User: Which surface of the target, a UspA domain-containing protein from Eubacteriales, does this 78-residue minibinder cover?

Target: MSKNNKAPCVMVCVTPQQSCRRLIEAGARIAKEENLPLAVISVFKEKNGFNANEGGALENLFECAKKVDANMNIYFNDSPALVVAVSAKKNNASTLVTGFPAEGSSGFIARIHEILPELPITMVDNESSEYKIIPVDKQELDKAKNLNTSSVH

Starting binder: NDVVVRPGDYILVIVRKVGGIYVVRASVVDEEDNPRPMELNASARTMADIINKLRRKLKPYGAPLVIRLVHPGSEDAQ

Structure prediction before any mutation:
Amino acid sequence: MSKNNKAPCVMVCVTPQQSCRRLIEAGARIAKEENLPLAVISVFKEKNGFNANEGGALENLFECAKKVDANMNIYFNDSPALVVAVSAKKNNASTLVTGFPAEGSSGFIARIHEILPELPITMVDNESSEYKIIPVDKQELDKAKNLNTSSVH
Amino acid sequence: NDVVVRPGDYILVIVRKVGGIYVVRASVVDEEDNPRPMELNASARTMADIINKLRRKLKPYGAPLVIRLVHPGSEDAQ
């Protein structure tokens, strides 16, 4: 048995700059419905220092995660979508829960979907409405490949 | 024993708060998630201070850093 046997989880990606309680609570609800553990992650840029405001905001996020019995993983990388995608694959995430993108920031979610087209993504807005990016299944990917092959002739 | 960091390894630091103080335990974790203990002495009273200490102390190893914040309840379930 050389196959990855990591148990599936629901993964929530949060940032410290806004109240992310709705994201963690939405993730906890989904995890409970799927009978899966909840993983909470946050990705920070690799800047020089971590100031007091960032520390305080992270403490607030950690307190939110405590209320749903979730630990938090913190990463430092200037490519946050790549880190989230790699972490989701490594931890066998069944779905990713994240905030609805602010203007100018939709590239994060689009990038994750490009890397992991089979991963369902649930976006939660400030009113707790949920929007889903539908995963691309294997059959549809194979169909697209066949069309490209036919056009080579 | 000195710990060896190999390509593909990452450093995992578990952080918990005990009596108002952030304390840590570090491991080097391979690509199959097998941890090996790593000696690391660090504590701080604030999140910013412990994060900055960890990043400074672990930068020379050149491996990715994962900080896992663990709440006390996850270990008191029984």

Model: It covers a helix, the loop before it and a neighbouring strand. Binder strand 4, around residues 66 to 69, pairs with the target's M72 to I74. Binder helix 1 lies over the target's F50, L58 and F76, reaching E59. All structures here are predicted, and every binding verdict is computed from them, not measured.

User: Is the I67E mutant a poorer binder than the starting design?

Model: Yes, it is predicted to be far poorer. Binder I67, on strand 4, makes a backbone hydrogen bond with target I74 and rests against I74 and F76. With glutamate, no reliable bound arrangement emerges, probably because a charge is costly beside those hydrophobic side chains. The starting design remains the current lead.

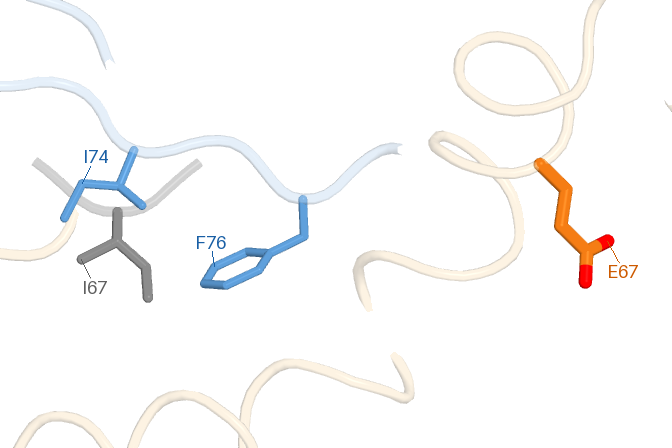
I67E laid onto the earlier pose beside target I74 and F76, with the old side chain gray, the new one orange and target residues blue. Throughout, dashed lines are the polar contacts of just the one model drawn; only those that persist from model to model count as bonds in the text.

User: Would P35A+T46R hurt how the binder sticks?

Model: No, it should help, and both swaps enter the current lead. Binder position 35, on strand 3, has no lasting target contact either way. Loop position 46 only grazes target E59, as threonine or arginine. Attraction between arginine and glutamate is plausible, but the contacts don't explain the gain or show which swap supplies it.

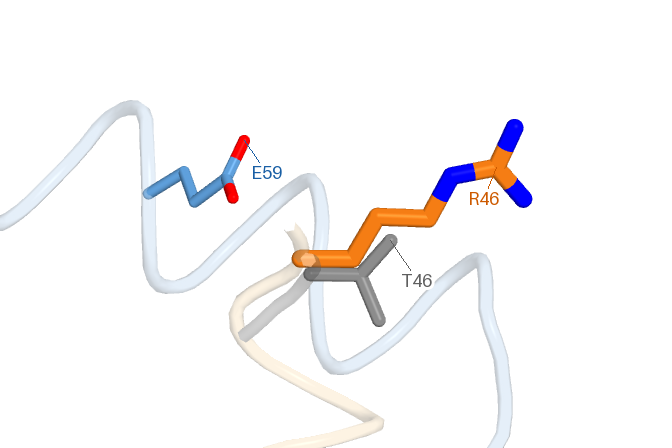
T46R near target E59.

User: Is it fair to say K17E outperforms the current lead?

Model: It is: predicted binding improves, so K17E is carried forward. The lysine on binder strand 1 has no steady partner, whereas glutamate forms a salt bridge with target K66. That pairing seems to outweigh sitting near the target's similarly charged E63. Binder R46 now also bridges to target E59, and binder R55 hydrogen bonds to the backbone of target E46.

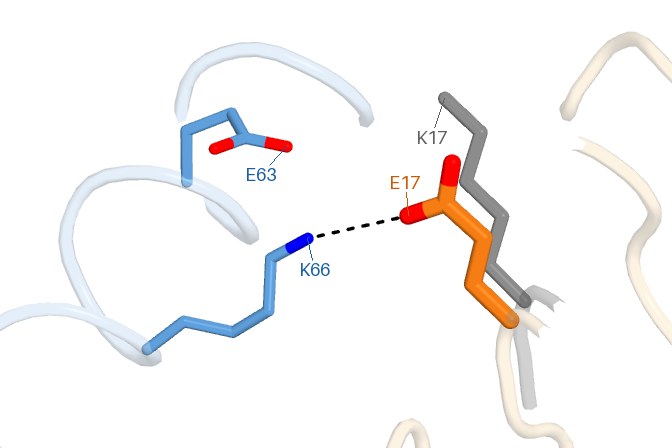
K17E beside target E63 and K66.

User: How would you categorise E39V+E75P: affinity-enhancing, reducing or neutral?

Model: Neutral, by the prediction. Both positions lie in binder loops and have no regular contact with the target before or after, which fits the lack of effect. Neither swap is kept from this mutant.

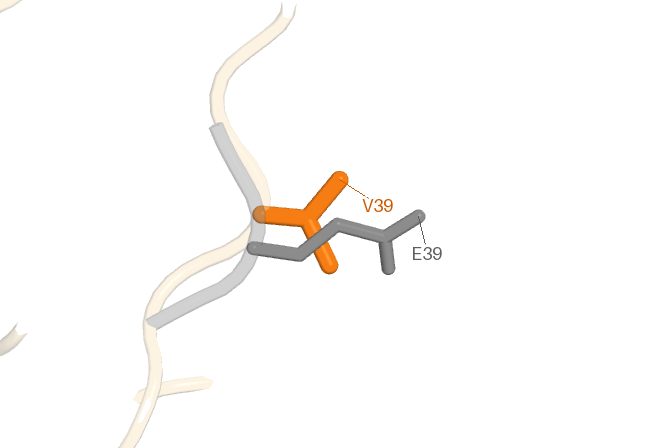
E39V, with no target residue close enough to draw.

User: Is A48Y+E75P a poorer binder than the current lead?

Model: No, it is predicted to be better, and it becomes the current lead. On binder helix 1, A48 touches target F50, while the larger tyrosine reaches target N51 and A52. Position 75 still has no steady contact. Added coverage by the ring is a plausible reason, though neither swap is tested alone.

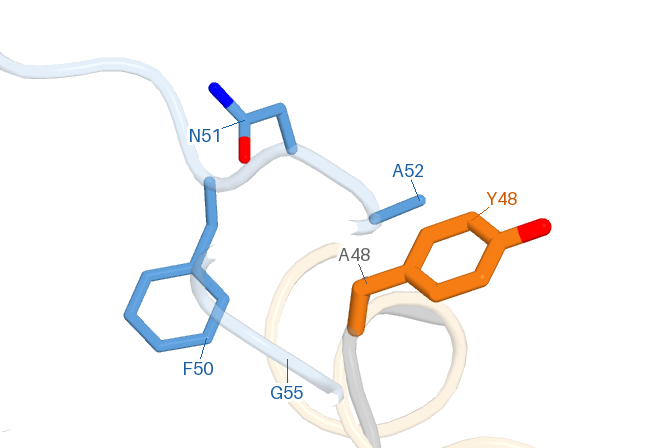
A48Y among target F50, N51, A52 and G55.

User: Would V66M+L69S hurt binding?

Model: Yes, it is predicted to hurt badly, and is dropped. Both positions are on binder strand 4. V66 lies against target N73 and Y75, while L69 nestles among L58, F62, M72 and I74 and bonds to the M72 backbone. The mutant has no dependable pose. Small, polar serine probably leaves that hydrophobic patch unfilled, but methionine may contribute too.

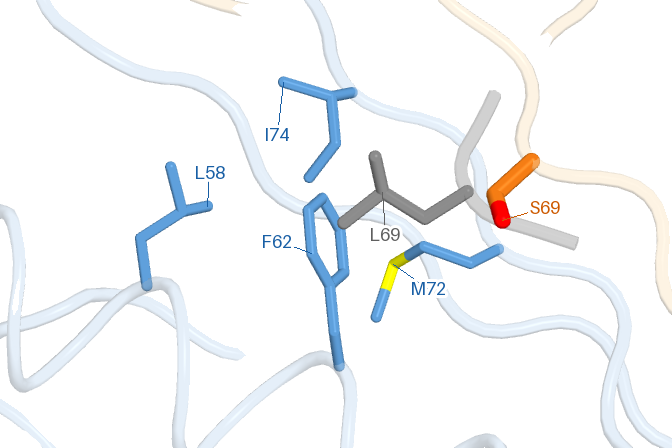
L69S with target L58, F62, M72 and I74.

User: Does R68Y+H71Y outperform the current lead?

Model: No, it falls far short in the prediction. Binder R68, on strand 4, hydrogen bonds to target N73. H71, in the following loop, touches target K66, D69 and A70 and hydrogen bonds with D69 and N71. With the tyrosines, the binder cannot be placed confidently. Bulky rings may disrupt this polar fit, though their separate effects are unknown.

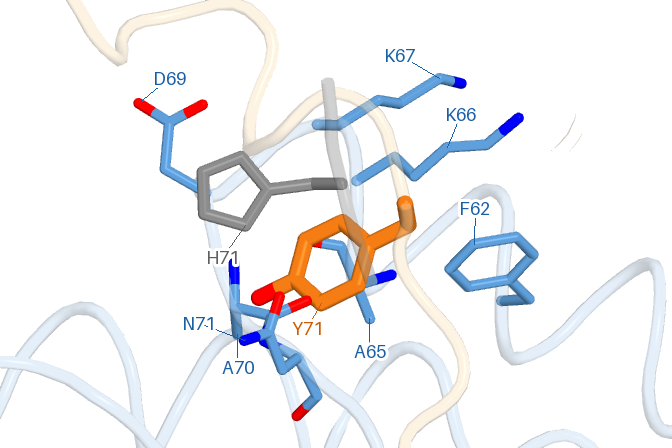
H71Y laid onto the earlier pose, near target K66, D69, A70 and N71.

User: Which category does M47R+I67W fall into?

Model: Strongly affinity-reducing, as modelled. M47, on binder helix 1, covers target G55, L58, E59 and F62. Arginine makes a salt bridge with E59 but gives up G55 and L58, and the salt bridges from binder E17 and R46 disappear. W67 keeps the backbone bond to target I74 and adds packing against I74 and F76. The new contacts evidently don't compensate; either a charge on the hydrophobic patch or an oversized ring could be responsible.

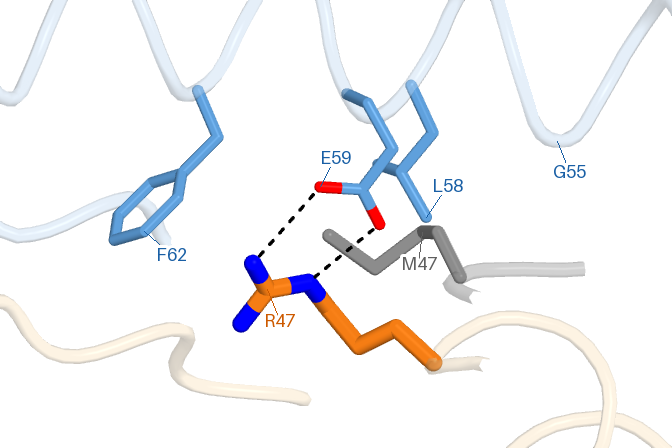
M47R with target G55, L58, E59 and F62.

User: Is I51Y+V66N a poorer binder than the current lead?

Model: Yes, far poorer by prediction. Binder I51, on helix 1, sits against target F50 and F76, and tyrosine additionally reaches L58. Asparagine at 66 keeps target Y75 but loses N73. Elsewhere, binder R46 loses its salt bridge and R55 leaves target F76. The ring may shift the helix, or asparagine may suit the strand less well than valine.

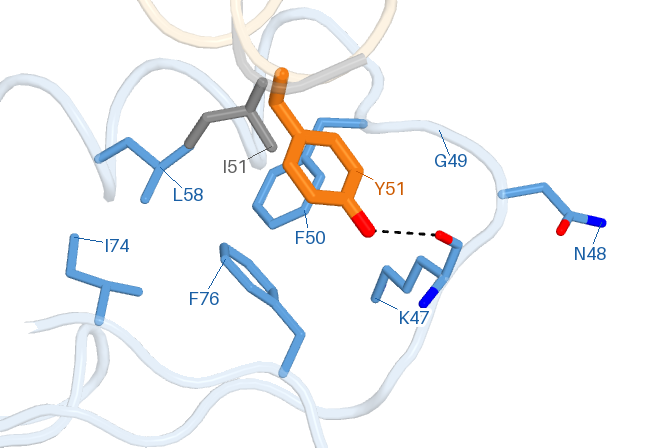
I51Y near target F50, L58, I74 and F76.

User: Would R46G+D76E hurt?

Model: No, likely no real effect on predicted binding, so the current lead stands. Glycine removes the binder's salt bridge from position 46 to target E59, although binder Y22 gains a hydrogen bond there. At loop position 76, the longer glutamate turns a glancing contact with target N71 into a hydrogen bond. Either these changes offset each other or the bridge matters little.

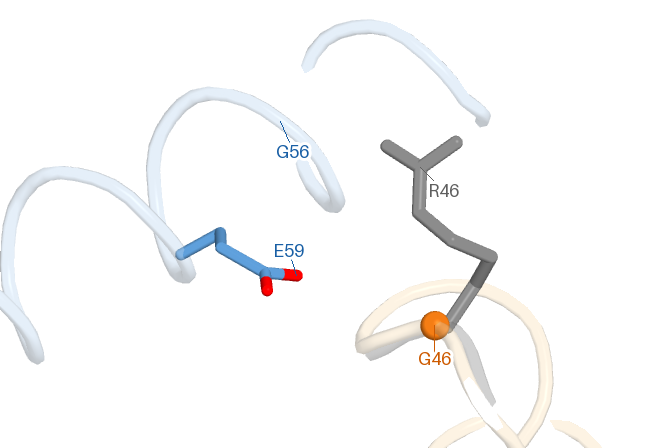
R46G beside target G56 and E59.

User: Is it fair to say D33E+R68K outperforms the current lead?

Model: No, computed performance is on par, and neither swap is kept. On binder strand 3, D33 by now only brushes target K90, while glutamate forms a salt bridge with it. Lysine at 68 loses arginine's hydrogen bond to target N73 and leans on N71 instead. A gain may balance a loss, or both may be minor.

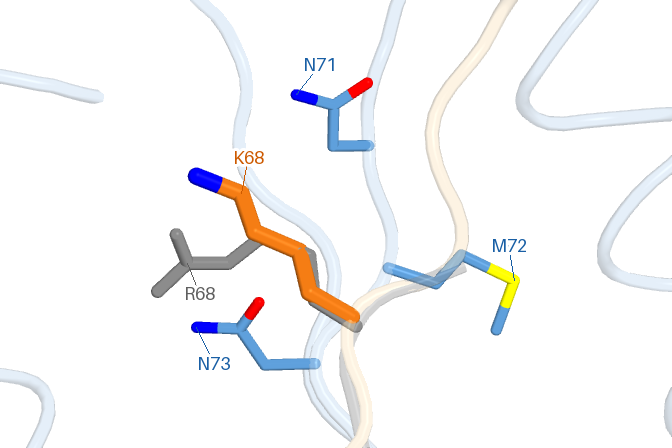
R68K with target N71, M72 and N73.

User: Is M47E+L69S enhancing, reducing or neutral?

Model: Affinity-reducing, with a large predicted loss. Glutamate at binder position 47 loses target G55 and L58 and brings a negative charge close to E59. Serine at 69 keeps the backbone bond and touches target F62 and M72, but no longer reaches L58 or I74. Repulsion and thinner hydrophobic packing probably both count, though neither is isolated.

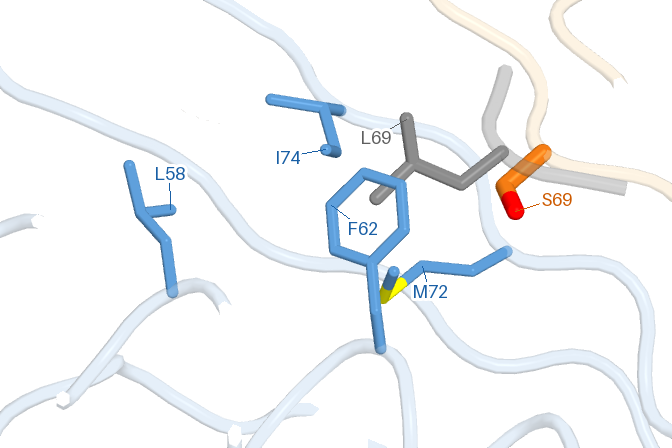
L69S facing target L58, F62, M72 and I74.

User: Is Y22H a poorer binder than the current lead?

Model: Yes, it is predicted to be poorer. Y22, on binder strand 2, only skims target E59 and F62, and histidine makes no steady contact. Binder E17 also loses its salt bridge with target K66, and M47 leaves target G55. Tyrosine may therefore help position its neighbours despite touching so little.

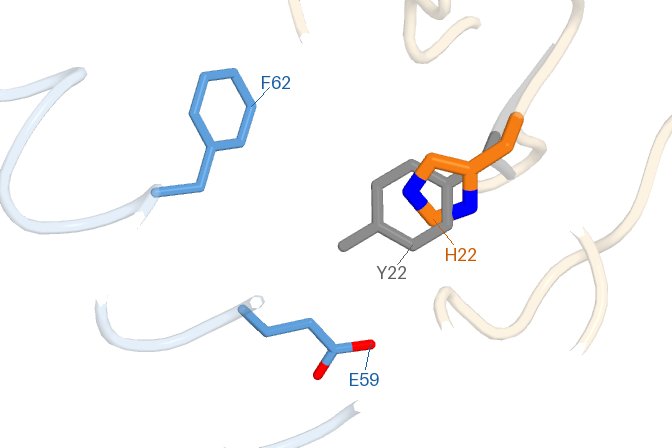
Y22H near target E59 and F62.

User: Would R68D hurt how the binder sticks?

Model: Yes, the predicted damage is large. Arginine lies along target N73 and hydrogen bonds to it, while the short aspartate scarcely reaches N71, M72 or N73. Binder V66 loses N73 too. Since the lysine-containing mutant holds level without that hydrogen bond, length, positive charge or aspartate's poor fit in strands may matter more than the bond itself.

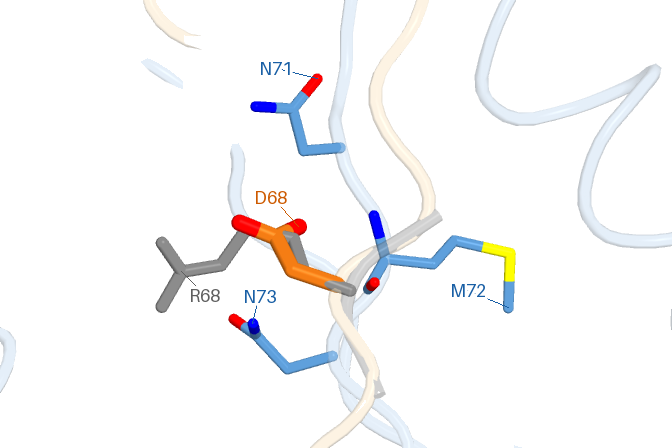
R68D beside target N71, M72 and N73.

User: Does Y48F outperform the current lead?

Model: No, the two are predicted to be on par, so tyrosine stays. Phenylalanine on binder helix 1 keeps the contacts with target N51 and A52 and adds F50. This suggests the hydroxyl is dispensable and that either ring covers this spot adequately.

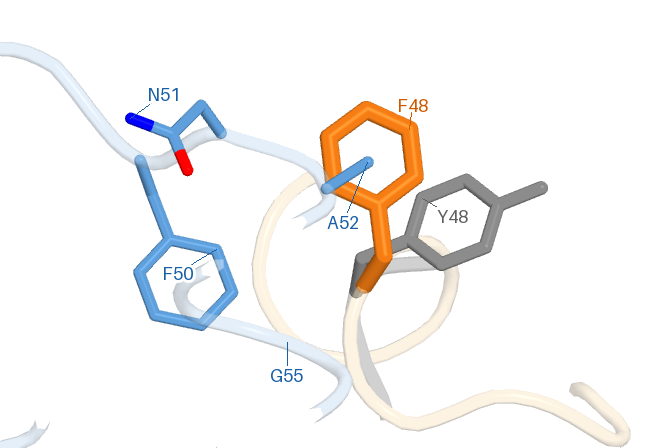
Y48F among target F50, N51, A52 and G55.

User: How would you categorise I51K+S74N?

Model: Sharply affinity-reducing in the prediction. Binder I51 rests on target F50 and F76, and binder loop residue S74 hydrogen bonds to target N71. The mutant yields no trustworthy pose, so its contacts are unknown. A charged lysine in that hydrophobic site is the likelier cause, but asparagine cannot be excluded.

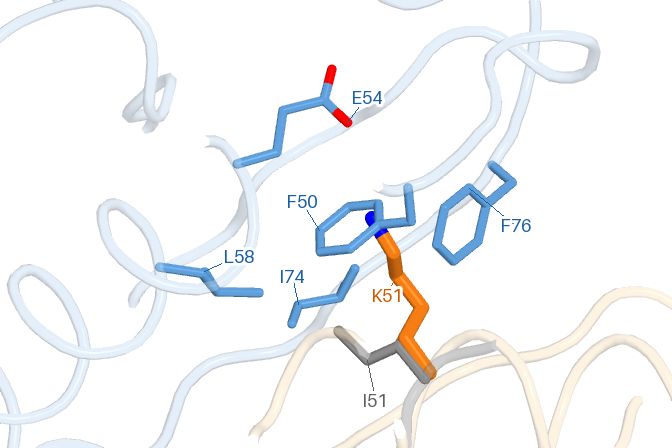
I51K laid onto the earlier pose, near target F50, L58, I74 and F76.

User: Is P72K a poorer binder than the current lead?

Model: Yes, its predicted binding is weaker, so proline stays. This binder loop residue just brushes target K66, and lysine has no steady contact. The contacts explain little here. Proline may stiffen the loop beside binder H71, or the new positive charge may be unwelcome near target K66.

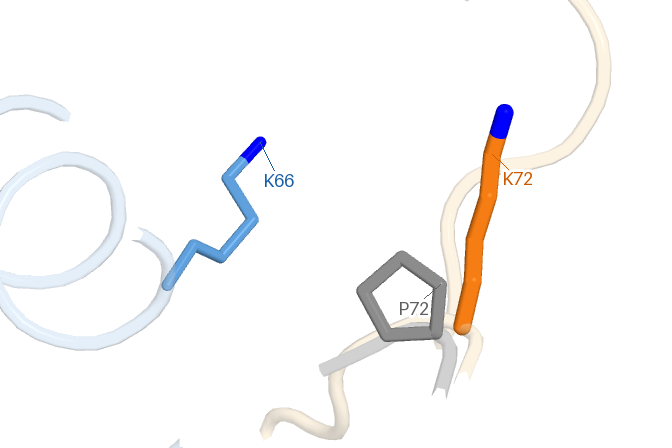
P72K near target K66.

User: Which design comes out best overall, and what does this target want?

Model: The best carries K17E+P35A+T46R+A48Y+E75P. It is predicted to bind far better than the start, with a confidently modelled interface.

Final binder: NDVVVRPGDYILVIVREVGGIYVVRASVVDEEDNARPMELNASARRMYDIINKLRRKLKPYGAPLVIRLVHPGSPDAQ

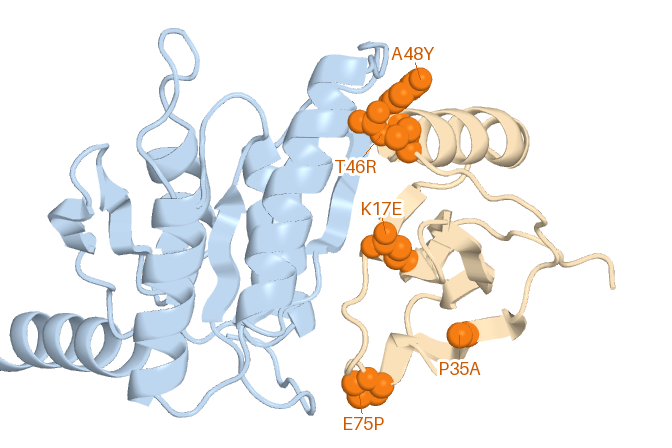
The whole final complex, with the target pale blue, the binder pale orange and side chains that differ from the start as orange spheres.

The predictions favor a binder strand paired with target M72 and I74, backed by medium-sized hydrophobic side chains. Binder M47 and L69 cover target L58 and F62, I51 meets F50 and F76, V66 lies on N73 and Y75, and I67 sits at I74. Every mutant altering these positions does far worse in prediction, although only I67E is tested alone.

Around that core, they favor glutamate at binder position 17 for target K66, tyrosine or phenylalanine at 48 over target N51 and A52, and a long, positive side chain at 68. They also favor keeping binder Y22, P72 and, less certainly, H71, while R46 appears replaceable. Avoid aspartate at 68, and avoid putting charges, small polar residues or bulky rings into the hydrophobic core, even where they offer an extra contact.